Student: The target is a DUF4258 domain-containing protein from Candidatus Hakubella thermalkaliphila.

Target sequence: MEEKVEFTKYVQLQMQEREINHEAVLDTLKSPGQILSGKKERKIAQKKLDRGGQKGLLRVIFEEGACAKVVITVYWTSKIEKYWR

Starting antibody, numbered sequentially along each chain: VH: EVQLQESGPSLVKPSQTLSLTCSVTGDDISDDDWSWIRKFPGNKLEYMGYIDIFGKITYHPSLKSRISITRDTSKNQHYLQLSSVTTEDTATYYCANDFDDYWGEGTLVTVSA VL: DIVLTQSPATLSVTPGDSVSLSCRASQSVDFELHWYQQKSHESPRLLIKYARLRASGIPSRFSGSGSGTDFTLSINSVETEDFGMYFCQQLWSLPLTFGGGTKLEIK

A model of the two together, with the target as the first chain:
Amino acid sequence: MEEKVEFTKYVQLQMQEREINHEAVLDTLKSPGQILSGKKERKIAQKKLDRGGQKGLLRVIFEEGACAKVVITVYWTSKIEKYWR
Amino acid sequence: EVQLQESGPSLVKPSQTLSLTCSVTGDDISDDDWSWIRKFPGNKLEYMGYIDIFGKITYHPSLKSRISITRDTSKNQHYLQLSSVTTEDTATYYCANDFDDYWGEGTLVTVSA
Amino acid sequence: DIVLTQSPATLSVTPGDSVSLSCRASQSVDFELHWYQQKSHESPRLLIKYARLRASGIPSRFSGSGSGTDFTLSINSVETEDFGMYFCQQLWSLPLTFGGGTKLEIK
């Protein structure tokens, strides 16, 4: 891995509860469909991802430090048109 | 710009329920986690609990039997209820989002007979 | 509960001094430590996120360091607007907890 990605304990618990694959989050950060500016210093990497036959969007909210990305939260949503630019 | 504003009564009698509203503008509350924090006399801060983007709630264990955090996404508001208050619940109450640097102005709630 | 111990409780300095504020955790919180400033009659203001990331709009004279149990907030060349309370907060384990604070005051 060429760039360090850090997951908080909160994010790891939420990924487990939301059944979000760690590899899917890393793929979205490496090869996003879009990167958007969030509030303040947040960035959002998002990628279309079907889940159980339903079309949706994996959203990865992160902040960049000097040497690493810190994943703040992740979620999957079927509400593509709300977020897709 | 995101803005948070607490509202509710400034004086509550012991044994009553303290009820506060956090009104949010500039953000959709369903897109973030939202929390309540209080500051006691003497500068002690206590994280009371939060509600996540899916409406799942987490409370401080010492408050679990008395606290309720809810939201109304159509009004872009979230709410704190704290039942059976005592004078020990006198504090300045803040709403905040969990991972951003947005805090409300705070509201002082005094619990007094 | 994770206890955060801040020292010193009060730090009296002259504008222009450089200072370091300590926050020690009762168990490791990895990098999951925030620093806040709170001036009289104001809400807390986030200064440093995740031990070392400066929050939006925070002057470069503020910096954070440390990991695990020992954390430091540094202020290079304190300005008059910097006087007030400073709190650390851990985000590692529920319940989320704050330190008792350090008061930075003018000498």

Tutor: All structures and outcomes here are computational predictions about the binding interface, not measurements.

Student: What does the first trial, heavy I53M with light L94F, do?

Tutor: The pair is predicted to be advantageous and becomes the best design so far. In CDR-H2, isoleucine rests against target R18 and Y75, while methionine keeps only Y75. Light 94 makes no lasting contact either way, so the contacts leave the gain unexplained.

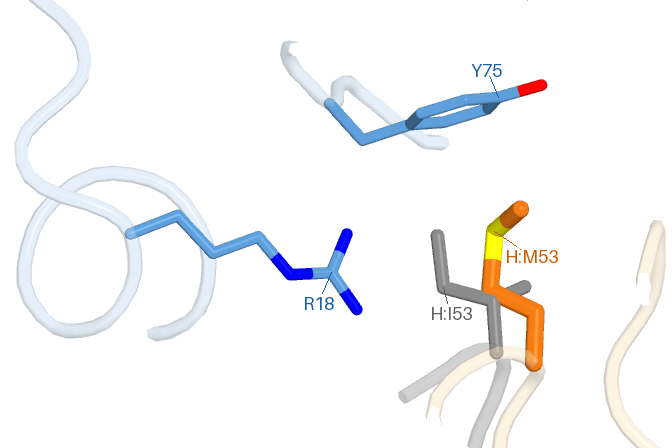
Heavy I53M beside target R18 and Y75, with the old side chain gray, the new one orange and target residues blue. The close-ups each come from a single predicted structure, whose polar contacts are dashed; only those that persist from model to model count as bonds in the text.

Student: Next come heavy K56R and heavy D101E.

Tutor: These are predicted to be damaging and are dropped. Arginine preserves lysine's salt bridge to target E17. In CDR-H3, the longer glutamate trades packing and a backbone hydrogen bond with target K40 for a salt bridge to R42. It also approaches the target's acidic E41 and E63, where repulsion may outweigh that bridge.

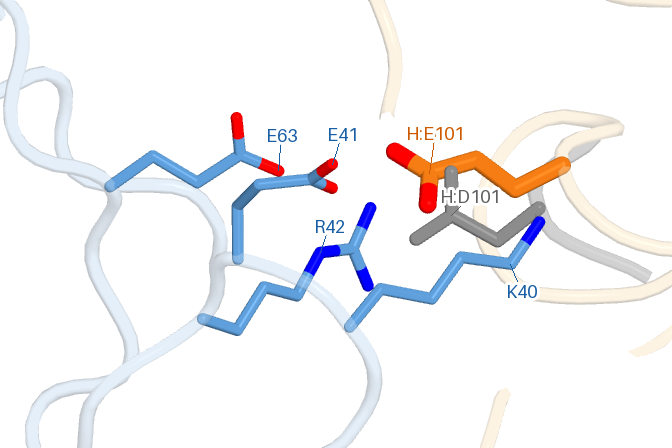
Heavy D101E with target K40, E41, R42 and E63.

Student: And heavy K56A with heavy Y102R?

Tutor: The prediction is damaging, so neither stays. Alanine gives up the bridge to target E17. Heavy Y102 lies against target K39 and K40, whereas arginine loses that packing and brings positive charge near K40. Either mutation could be responsible.

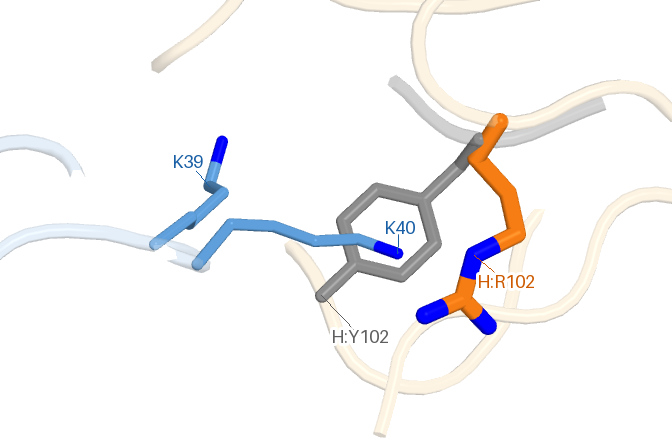
Heavy Y102R with target K39 and K40.

Student: What about light L96W?

Tutor: It is predicted to be advantageous and is carried forward. Leucine at this CDR-L3 position has no consistent contact, but tryptophan reaches target Y10. The larger ring probably helps enclose that tyrosine.

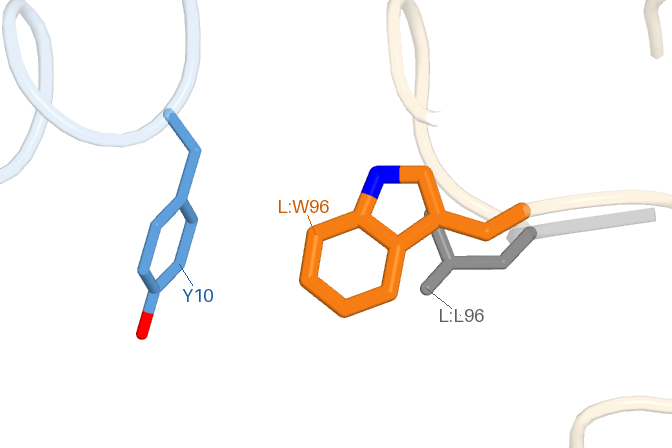
Light L96W with target Y10.

Student: How do heavy D31E, light E32L and light L53Y fare together?

Tutor: They are predicted to be severely damaging and are discarded. Heavy E31 keeps the salt bridge to target K82 but loses packing and a hydrogen bond with Y83. Light L32 still touches target T8, but its side chain cannot hydrogen-bond to the K9 backbone as glutamate does. Light Y53 presses against target G65 and A66, where leucine only grazes the surface. The blame cannot be divided.

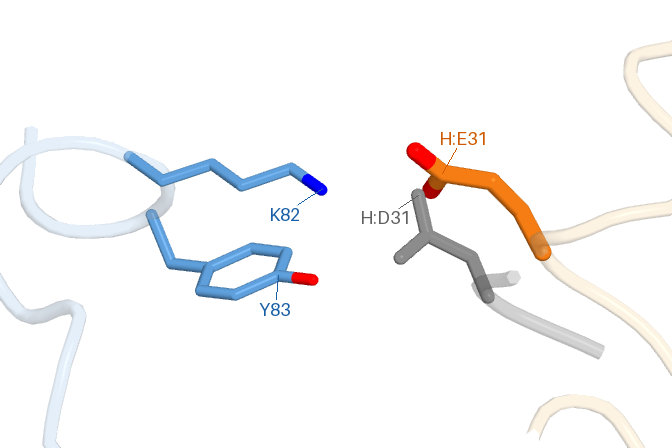
Heavy D31E with target K82 and Y83.

Student: What happens with light E32W alone?

Tutor: This mutation is predicted to be damaging, and E32 stays. Tryptophan spreads from CDR-L1 across target E6, F7, T8 and V70, yet loses the K9 backbone hydrogen bond. Heavy D33 and F99 also lose touch with target Y10. Both replacements of E32 remove the same bond, suggesting it matters more than extra packing.

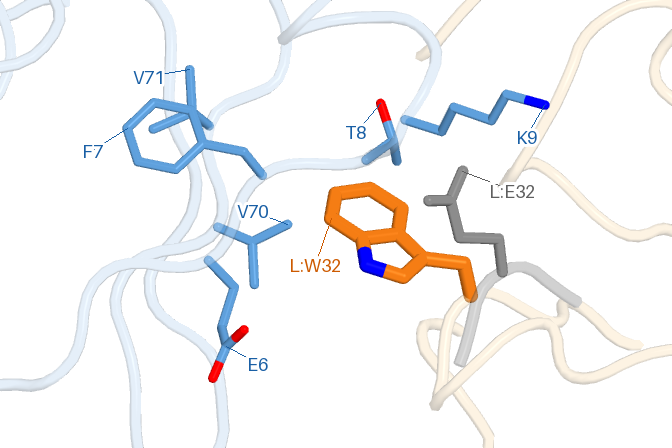
Light E32W with target E6, F7, T8, K9, V70 and V71.

Student: And heavy D98V?

Tutor: It is predicted to be advantageous, giving the new best design so far. Aspartate in CDR-H3 forms salt bridges with target K39 and R42, plus packing and a backbone hydrogen bond with R42. Valine surrenders these and merely brushes Y10, while light E32 gains packing against target K9. The contacts hardly explain the gain, though burying the acid may cost more than its bridges repay.

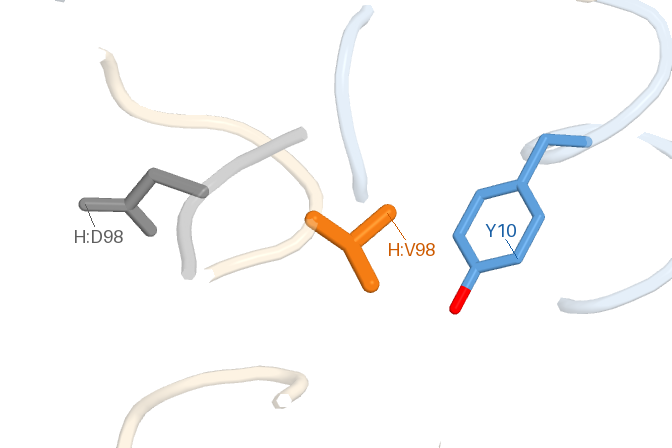
Heavy D98V near target Y10, with the old binder laid onto the new pose.

Student: Now heavy D28E, light L53I and light W92Y?

Tutor: The set is predicted to be tolerated, without a gain, and is not kept. Either acid at heavy 28 pairs with target K82, and either ring at light 92 lies against K9. Light I53 settles against target G65, which leucine only skims. The chemistry changes little.

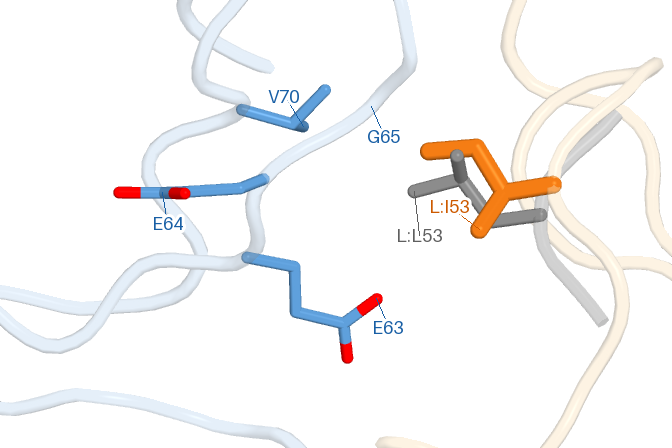
Light L53I with target E63, E64, G65 and V70.

Student: Suppose light L53I and W92Y come with heavy F99H instead?

Tutor: Tolerated is again the prediction, and the best design so far stands. The light mutations make the same contacts as before. Histidine in CDR-H3 retains phenylalanine's packing on target Y10 and I72 and its backbone hydrogen bond to R42, but loses packing on R42 and T73. A smaller ring seems sufficient.

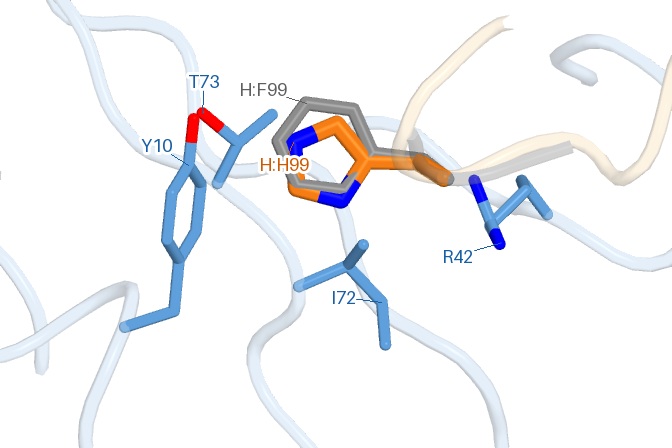
Heavy F99H with target Y10, R42, I72 and T73.

Student: What of heavy D28E, heavy T58R and light W92Y?

Tutor: This combination is predicted to be advantageous, and all three are kept. Heavy 28 and light 92 hold their target partners, K82 and K9. In CDR-H2, arginine reaches target L13, where threonine has no steady contact. Heavy D33 gains a bridge to target R18, while heavy K56 loses its bridge to E17. T58R is a plausible contributor, but this trial does not isolate it.

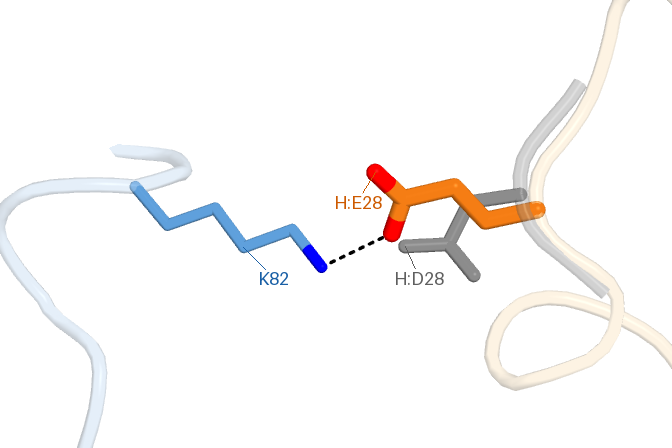
Heavy D28E with target K82.

Student: And light L53I by itself?

Tutor: It is predicted to be tolerated, making no real difference, so leucine remains. Isoleucine exchanges glancing CDR-L2 contacts with target E63, G65 and V70 for firmer contact with G65, apparently an even trade.

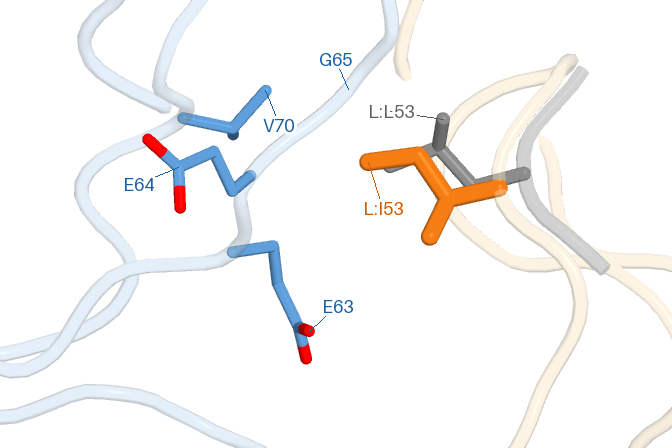
Light L53I with target E63, E64, G65 and V70.

Student: Next, heavy F99Y with heavy D100G?

Tutor: Together they are predicted to be advantageous and are adopted. Tyrosine loses target T73 but still packs against Y10 and I72, and its hydroxyl allows a hydrogen bond to Q14. Heavy D33 also gains contacts with target Y10 and Q14, while losing its R18 bridge. Position 100 has no steady contact before or after, though glycine may let the loop adjust, so the credit stays with the pair.

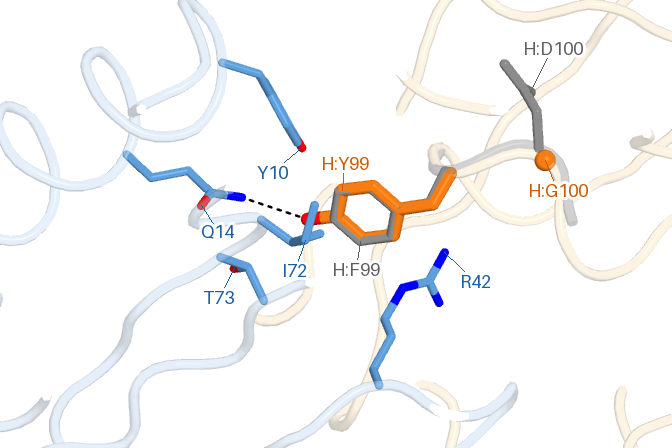
Heavy F99Y and D100G with target Y10, Q14, R42, I72 and T73.

Student: How about heavy D31S, heavy I57T and light S93N?

Tutor: They are predicted to be tolerated but are not carried forward. Serine loses the salt bridge to target K82 and the hydrogen bond to Y83, only grazing both. Heavy 57 stays out of contact, and light N93 just reaches target K9. D31 therefore looks dispensable here, perhaps because heavy E28 also pairs with K82.

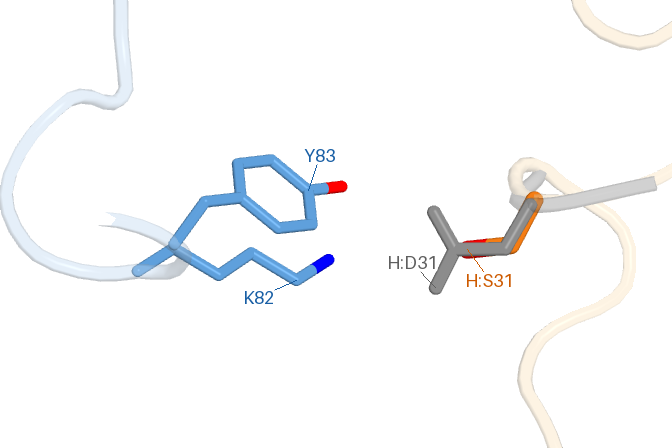
Heavy D31S with target K82 and Y83.

Student: What does the reversal, heavy E28D, do?

Tutor: It is predicted to be tolerated, with no advantage, so E28 stays. Both acids bridge from CDR-H1 to target K82, suggesting that length matters little here.

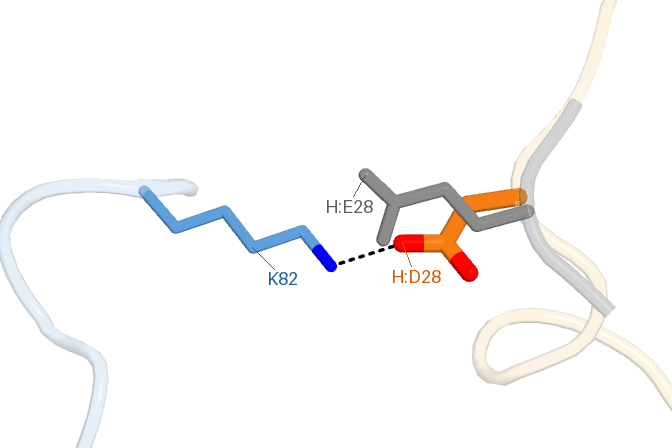
Heavy E28D with target K82.

Student: And heavy M53Y with heavy D101Q?

Tutor: The pair is predicted to be severely damaging and is rejected. Methionine by now touches both target R18 and Y75, while tyrosine keeps only Y75. Glutamine loses packing on target K40 and reduces the R42 salt bridge to a hydrogen bond. Losing the charge may hurt, but so may the bulk at 53.

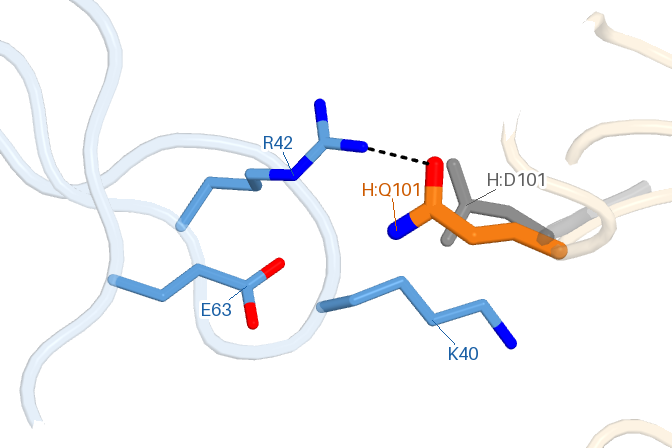
Heavy D101Q with target K40, R42 and E63.

Student: Which design is best overall?

Tutor: The one from trial 12, predicted to be far better than the start. It carries heavy D28E, I53M, T58R, D98V, F99Y and D100G, and light W92Y, L94F and L96W.

Final sequence: VH: EVQLQESGPSLVKPSQTLSLTCSVTGDEISDDDWSWIRKFPGNKLEYMGYIDMFGKIRYHPSLKSRISITRDTSKNQHYLQLSSVTTEDTATYYCANVYGDYWGEGTLVTVSA VL: DIVLTQSPATLSVTPGDSVSLSCRASQSVDFELHWYQQKSHESPRLLIKYARLRASGIPSRFSGSGSGTDFTLSINSVETEDFGMYFCQQLYSFPWTFGGGTKLEIK

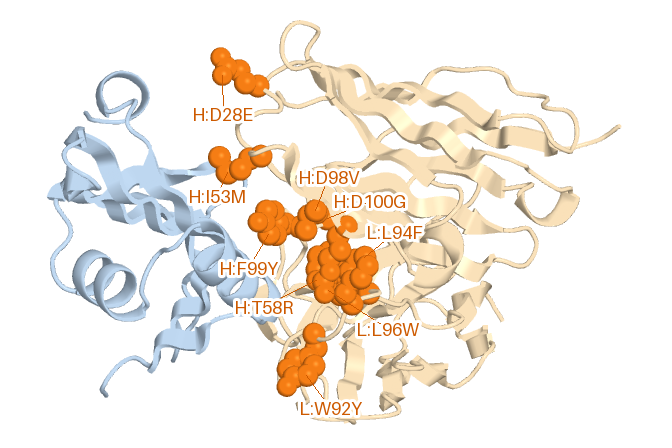
The final complex, with the target pale blue, the binder pale orange and side chains that differ from the start as orange spheres.

Student: So what does this target want from a binder?

Tutor: The predictions favor surrounding target Y10 with aromatic and nonpolar side chains: heavy Y50, V98 and Y99, and light W96. Heavy D33 and Y99 add hydrogen bonds to target Q14. Heavy M53 and F54 cover target R18 and Y75, light F31 and Y50 cover T8 and V70, and a ring at light 92 meets K9.

They also favor well-placed acids: heavy D27 at target K39, either acid at heavy 28 for K82, heavy D52 at R18, heavy D101 at R42, and light E32 at the K9 backbone. At heavy 98, they prefer valine to an acid despite the lost salt bridges.

They argue against a hydrophobic replacement for light E32. Less certainly, since these mutations come in combinations, they disfavor lengthening or neutralizing heavy D101, placing positive charge beside target K40, and putting tyrosine at position 53 of either chain.